# A nanobody against a DUF1023 domain-containing protein: replacements at the interface

The target is a DUF1023 domain-containing protein from Actinomyces, and the binder is a nanobody. Every structure and every effect here is computed, the effects by comparing how a structure prediction model rates each interface; nothing was measured. Both chains are numbered sequentially from their first residue.

Target sequence: MASGDIDYADHVVVFTPGMDSTVNKSLATDKGGAGDHVNSTENIMKESGLKWSTEDNKKSETVAGVTWLGYDAPHADKVLSSGEAKEGGKHLADFYDGLQETHHGDPHLMAAGHSYGSLATGYALRQSTAPDDFSIMGSPGPSSVDASDFHMLPDHTFAAANNWDPVAASGYYGGNPTTDPNSDFTALDTDANGPYKYSSGHSHYTDKGSTSLHSQGQILKGTKPDYVDRPSIKQG

Starting design: QVQLQESGGGLVQAGGSLRLSCAVSGILIRNYHMYWYRQAPGKQRELVAIIFIDGKTRYADSAKGRFTISRDNTKNTVYLQMDNLKPEDTAVYYCNAKLDDANYWGQGTQVTVSS

Backbone model:
Amino acid sequence: MASGDIDYADHVVVFTPGMDSTVNKSLATDKGGAGDHVNSTENIMKESGLKWSTEDNKKSETVAGVTWLGYDAPHADKVLSSGEAKEGGKHLADFYDGLQETHHGDPHLMAAGHSYGSLATGYALRQSTAPDDFSIMGSPGPSSVDASDFHMLPDHTFAAANNWDPVAASGYYGGNPTTDPNSDFTALDTDANGPYKYSSGHSHYTDKGSTSLHSQGQILKGTKPDYVDRPSIKQG
Amino acid sequence: QVQLQESGGGLVQAGGSLRLSCAVSGILIRNYHMYWYRQAPGKQRELVAIIFIDGKTRYADSAKGRFTISRDNTKNTVYLQMDNLKPEDTAVYYCNAKLDDANYWGQGTQVTVSS
């Protein structure tokens, strides 16, 4: 599902939402706050402060987004395996490469994943080199804690973990960048900051007015997030 | 079997230039993403530059505009051209090759930039 013109935008976010799975059963009642995956993508786009891309608005810096739903939901008997994420990751990698190939410029491409979708995104980035930024939200682990496994510099890999999100506190899939002190991902702050409210639970990473959403918008427009718990390790 | 051997390090004055080389045997570098890392004393190792299989490059902010990664597939060698060097560039520089689960490291070469 595309929002704006992805072939002309200067900045593109590809948002891969999580599926409701048996591993996430206790969180299913919490997803109603962020319910529509297209709304999550569009909230990030709006928070960037950039105009939405059209074929004719090349005068200003523009944004577009994709809500990527191109993998089958895990069945209950597969909810603890990485198999669905690996398969979805191959298709997502092809999507990233295709977007880069068909785009009429050199876009800033942000790969964003929520929940199980962050694992699928992680597998995609082990294959594709097209995305410039990688952001995970409520992740059970994206298959690695090291930015270079995703072809990224550490200051282009970001992890958000809300309080009261047991999925984000886990490390089922290759550890978790938000909990591993040896990870070189930037750990984003999700508490209240300045005019922005705190967010909690598994389904609220893109709530309007939240610090978490603000940070995703900053990443999308190509700026460094203002509110971090742990910066990426970059000692010169 | 697989060996990455860095060379070209040394002592240089601030503002100077060095070119590092990474000669590779046991694999064809054209099939790998190639990386330069550095590690200063008492600091964690940091990624400096990437050259992908397709030739696209990425640079750390501290290196952008001053460093250039390149490769010569016929010599199976990766280079890091470092210009306008600063004392904070002093570190051991490591070459790294990655594809999927494969991950090969060199032994490193010392670069020392004096003021």

The nanobody sits on target loops around Thr129–Asp132 and His151–Asp155, beside helical residues Ser148 and Asp149. Much of the contact comes from its CDR2. There, Phe52 packs on the target's Thr129 and His151, Lys56 forms a salt bridge with Asp132, and Arg58 pairs with Asp132 while hydrogen-bonding to the backbone of Thr129, Pro131 and His151. Around this loop, His33 of CDR1 packs on His151, framework Leu47 packs on Leu153, and framework Tyr37 and CDR3 Lys98 hydrogen-bond to Ser148. This is the first parent sequence.

1. What happens when two CDR3 residues change together, p.Lys98His and p.Asp101Tyr? The pair is predicted to be deleterious, and the parent sequence stays. Lys98 hydrogen-bonds to the target's Ser148, whereas Asp101 has no steady target contact. Neither new side chain is placed with confidence. Losing the lysine's contact may contribute, but the two effects cannot be separated.

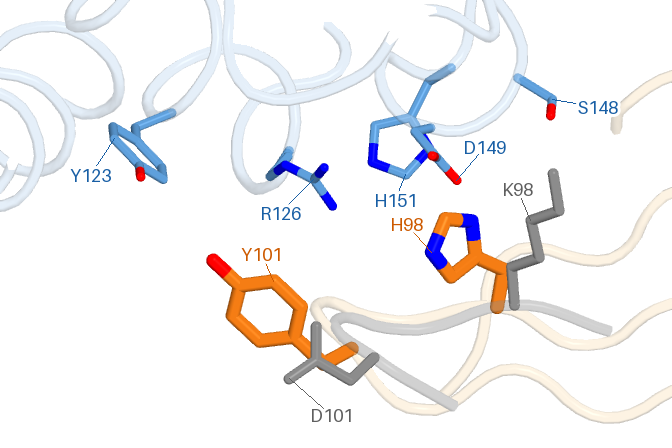
Close-up of p.Lys98His and p.Asp101Tyr, with the old side chains in gray, the new ones in orange and target residues including Ser148, Asp149 and His151 in blue. Dashes in these pictures mark polar contacts in a single prediction; the text counts only contacts that most of the models share.

2. Can a small polar residue stand in for the CDR2 arginine, as in p.Arg58Thr? This replacement is predicted to diminish binding, so it is not kept. Arg58 joins a salt bridge with the target's Asp132 to hydrogen bonds with three backbone positions. Threonine is shorter and uncharged, so it probably cannot replace that set, and its own position is uncertain.

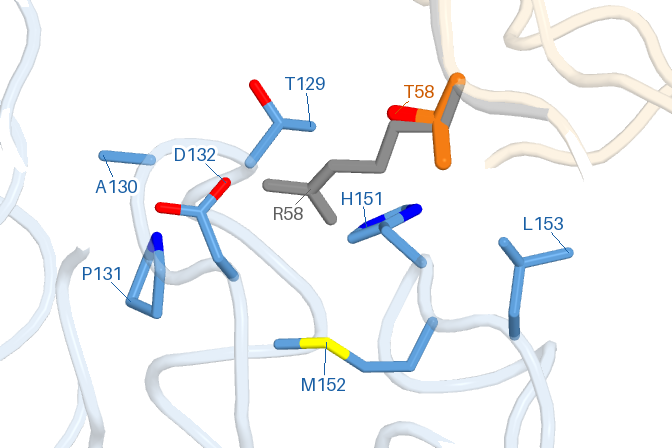
Close-up of p.Arg58Thr, laid onto the earlier design's pose, with target residues including Thr129, Pro131, Asp132 and His151.

3. Does p.Asp101Ser matter, given that Asp101 in CDR3 has no steady contact with the target? It does in the model: the replacement is predicted to destabilize the complex, and the parent sequence is unchanged. The serine's placement is unreliable, and the contacts do not explain the loss.

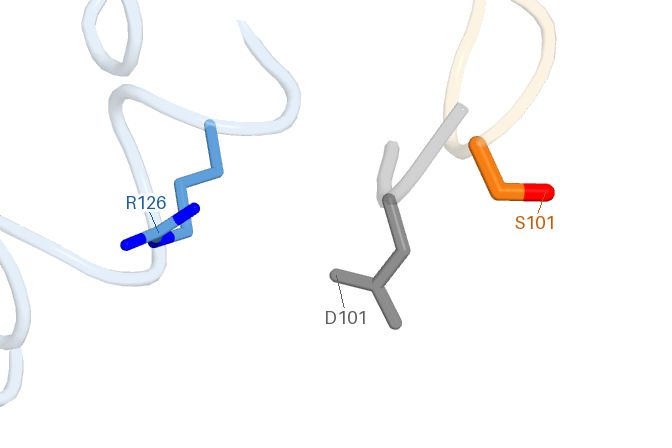
Close-up of p.Asp101Ser, with the target's Arg126 drawn.

4. What if CDR2 gives up two aromatic rings at once, through p.Phe52Ala and p.Tyr59Ile? The modelled interface improves greatly, and both replacements are carried into a new parent sequence. Phe52 had packed on the target's Thr129 and His151, while Ala52 only grazes Thr129. Position 59 has marginal contact with Leu153 before and after. Elsewhere, the binder's Tyr35 now packs on and hydrogen-bonds to Ser148, and Leu47 packs there too. Removing the bulky Phe52 may allow a better fit, but this design does not show which replacement helps.

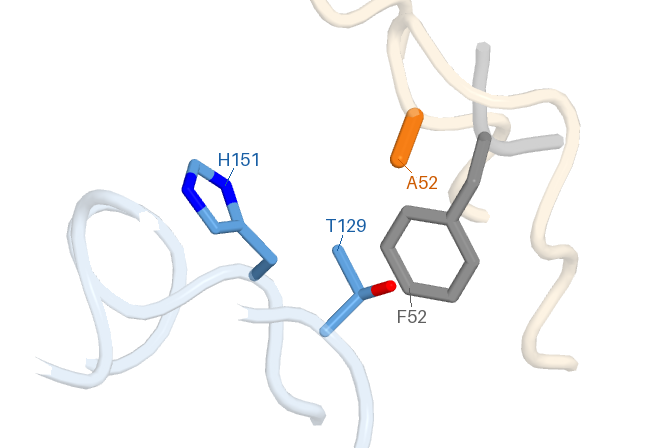
Close-up of p.Phe52Ala, with the target's Thr129 and His151 drawn.

5. How does the new parent sequence tolerate p.Asp54His with p.Arg58Tyr, both in CDR2? Together they are predicted to be strongly deleterious, and neither is kept. Asp54 hydrogen-bonds to and packs on the target's Thr129; Arg58 holds Asp132 and the nearby backbone, and also packs on Leu153. Neither replacement has a dependable position. Tyrosine lacks arginine's positive charge, a likely handicap beside Asp132, though the share due to His54 is unknown.

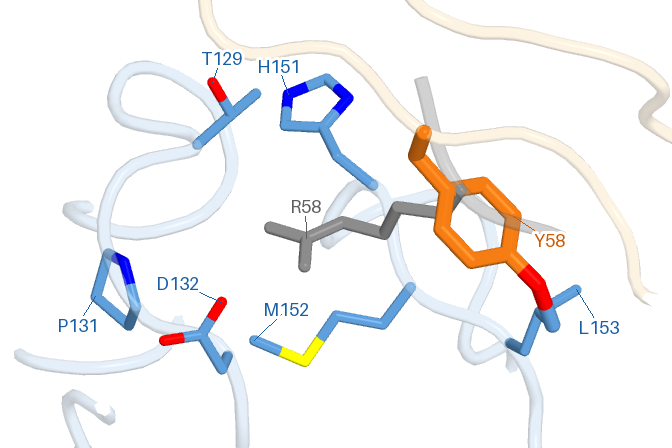
Close-up of p.Arg58Tyr, with target residues including Thr129, Asp132, His151 and Leu153.

6. Is the charge on CDR2's other basic contact residue dispensable, as p.Lys56Ser would test? The replacement is predicted to diminish binding severely, and Lys56 stays. The lysine packs on the target's Thr129 and forms a salt bridge with Asp132. Serine is small and neutral, so it cannot form that bridge, which probably accounts for part of the loss; the model does not settle where it sits.

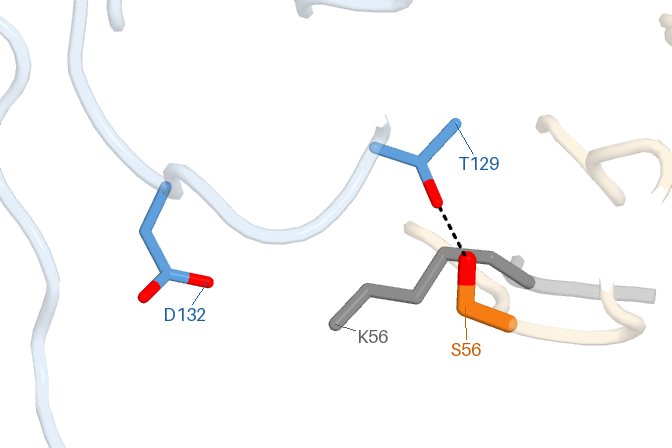
Close-up of p.Lys56Ser, with the target's Thr129 and Asp132 drawn.

7. What does one extra methylene do in CDR3, in p.Asn103Gln? The replacement is predicted to be neutral, and the parent sequence is retained. Neither Asn103 nor Gln103 makes a steady target contact, and the two share the same amide chemistry. Leu47 no longer packs on the target's Ser148, evidently without much consequence.

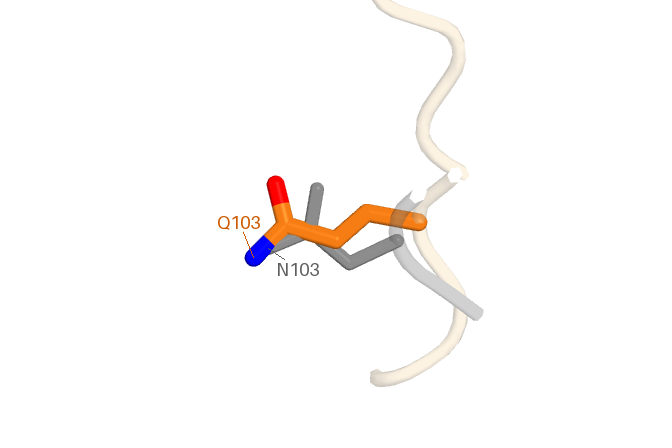
Close-up of p.Asn103Gln, where no target residue is near enough to be drawn.

8. What if position 58 turns acidic, with p.Asp54Ser and p.Arg58Asp made together? The modelled interface deteriorates sharply, and both are dropped. The parent's Asp54 contacts the target's Thr129, and its Arg58 pairs with Asp132. An aspartate at 58 would bring negative charge toward that acid, a plausible source of repulsion. Still, both new side chains are poorly defined, and Ser54 may add to the harm.

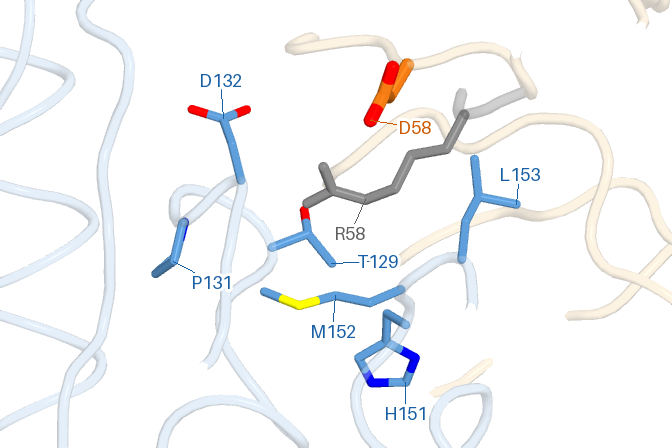
Close-up of p.Arg58Asp, with target residues including Thr129, Asp132, His151 and Leu153.

9. Is any positive charge enough at position 58, as p.Arg58Lys asks? Apparently not: the replacement is predicted to be deleterious, and Arg58 remains. Lys58 keeps the hydrogen bonds to the backbone of the target's Thr129, Pro131 and His151 and still packs on Leu153, but the salt bridge with Asp132 disappears. That lost pairing is a likely reason. New contacts, including one from the binder's Asp61 to His156, do not make up for it.

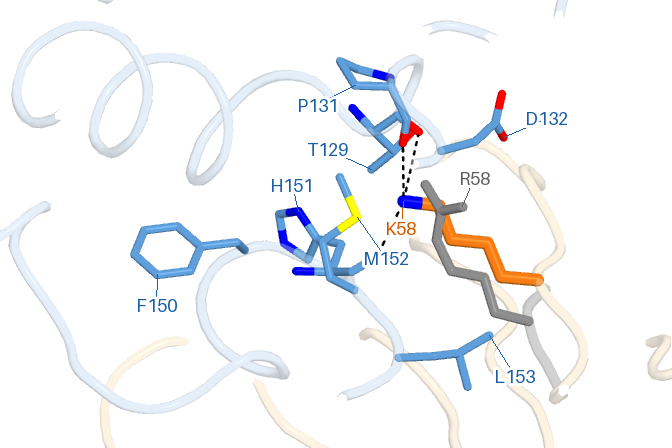
Close-up of p.Arg58Lys, with target residues including Thr129, Asp132, His151 and Leu153.

10. Does a flexible neighbor rescue that lysine, in p.Arg58Lys with p.Ile59Met? The pair is predicted to destabilize the complex, and the parent sequence stands. Lys58 again lacks the salt bridge with the target's Asp132, while Met59, like Ile59, makes only slight contact with Leu153. Tyr35 and Tyr37 also lose their contacts with Ser148. The missing charge pairing may matter here too, but Met59's own effect is not isolated.

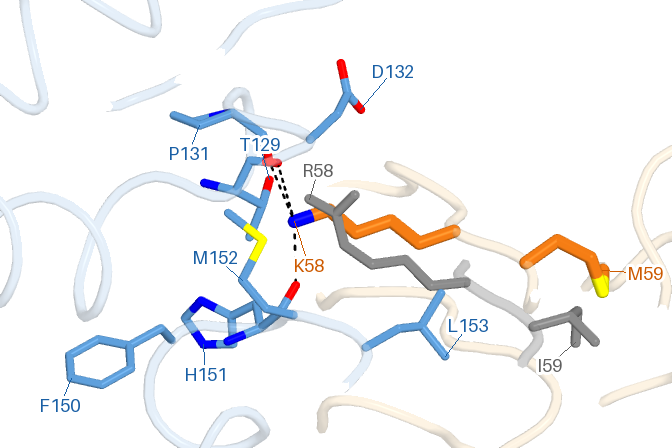
Close-up of p.Arg58Lys and p.Ile59Met, with target residues including Thr129, Asp132, His151 and Leu153.

11. What does p.Arg58Tyr do alone, with Asp54 left in place? It is predicted to be strongly deleterious, and Arg58 is kept. Tyr58 has no reliable pose to set against arginine's salt bridge with the target's Asp132 and its backbone hydrogen bonds. The likely reason is the lost positive charge. No change at position 54 is needed for a large loss.

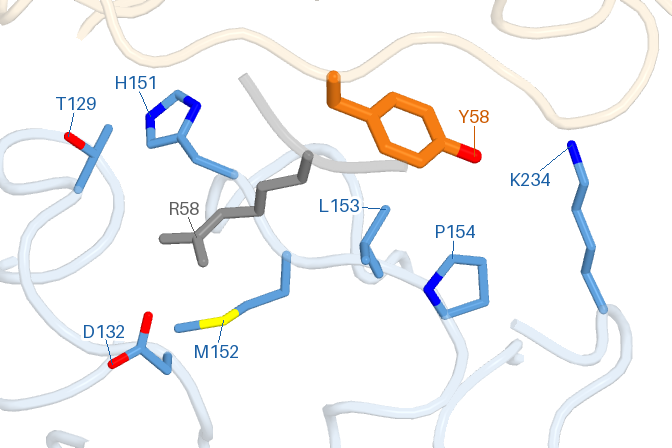
Close-up of p.Arg58Tyr, with target residues including Thr129, Asp132, His151 and Leu153.

12. Can CDR1 do without a hydroxyl, as in p.Tyr35Phe? The replacement is predicted to boost binding, and Phe35 joins the parent sequence. Tyr35 packs on the target's Ser148 and hydrogen-bonds to its backbone and to His151; Phe35 keeps only the packing. Perhaps the less polar ring suits this spot better, although the lost hydrogen bonds alone would suggest the opposite.

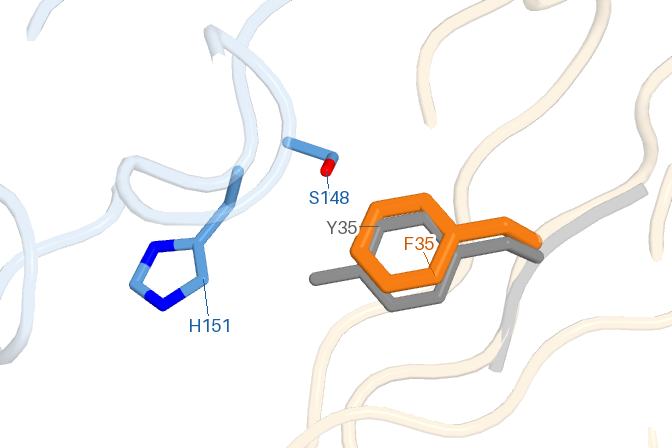
Close-up of p.Tyr35Phe, with the target's Ser148 and His151 drawn.

13. What if CDR2 keeps a positive charge at 56 but loses the one at 58, through p.Lys56Arg and p.Arg58Leu? The modelled interface deteriorates severely, and neither is kept. In the parent, both residues form salt bridges with the target's Asp132. Leu58 is neutral and cannot, which probably hurts. Neither new side chain is confidently placed, and the effect of Arg56 is not separated.

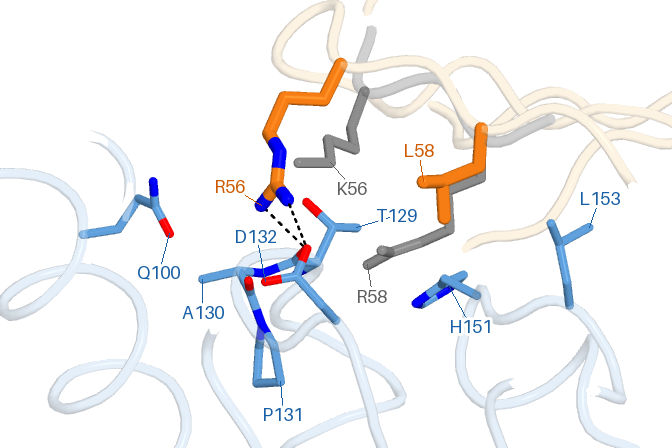
Close-up of p.Lys56Arg and p.Arg58Leu, with target residues including Thr129, Pro131, Asp132 and His151.

14. What does p.Ile59Tyr do, returning to CDR2 the tyrosine of the starting design? The replacement is predicted to be beneficial, and Tyr59 enters the parent sequence. Both side chains have only marginal contact with the target's Leu153, so the listed contacts do not explain the gain.

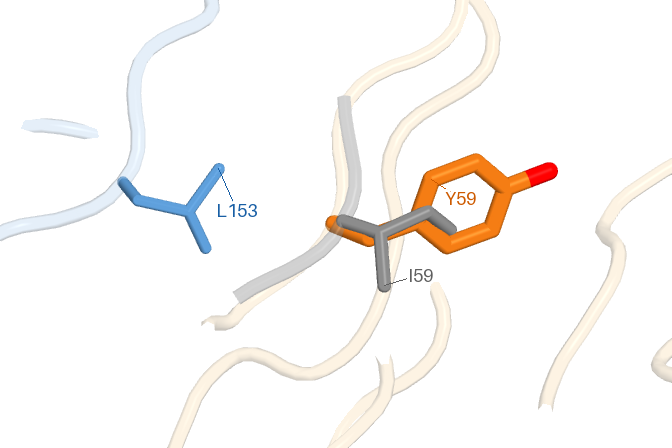
Close-up of p.Ile59Tyr, with the target's Leu153 drawn.

The last parent sequence is the best overall, predicted to be far better than the starting design, with moderate confidence in its interface. With Tyr59 restored, it differs from the start only by p.Tyr35Phe and p.Phe52Ala.

Final design: QVQLQESGGGLVQAGGSLRLSCAVSGILIRNYHMFWYRQAPGKQRELVAIIAIDGKTRYADSAKGRFTISRDNTKNTVYLQMDNLKPEDTAVYYCNAKLDDANYWGQGTQVTVSS

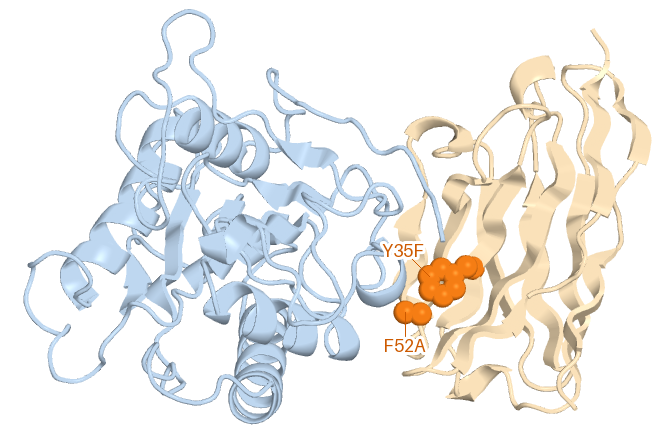
The whole final complex, with the target in pale blue, the binder in pale orange and the side chains that differ from the start as orange spheres.

What does this target want from a binder? The predictions favor an arginine at binder position 58, able to pair with the target's Asp132 and hydrogen-bond to the surrounding backbone. Every design without it fares worse, even with lysine, and the tyrosine, aspartate and leucine designs fare much worse. Lysine at 56 is also favored over serine; arginine there was tried only alongside the loss of Arg58.

At 35, a phenylalanine against Ser148 is preferred to tyrosine. At 52, a small alanine appears preferable to a bulky phenylalanine. It arrived with Ile59, but the later gain from restoring Tyr59 suggests that alanine was the helpful partner. Keeping Asp54 and Lys98 is prudent, though both were changed only in company. Asp101 also merits keeping despite its lack of steady contact, while Asn103 tolerates glutamine. Above all, the predictions advise against removing positive charge near Asp132.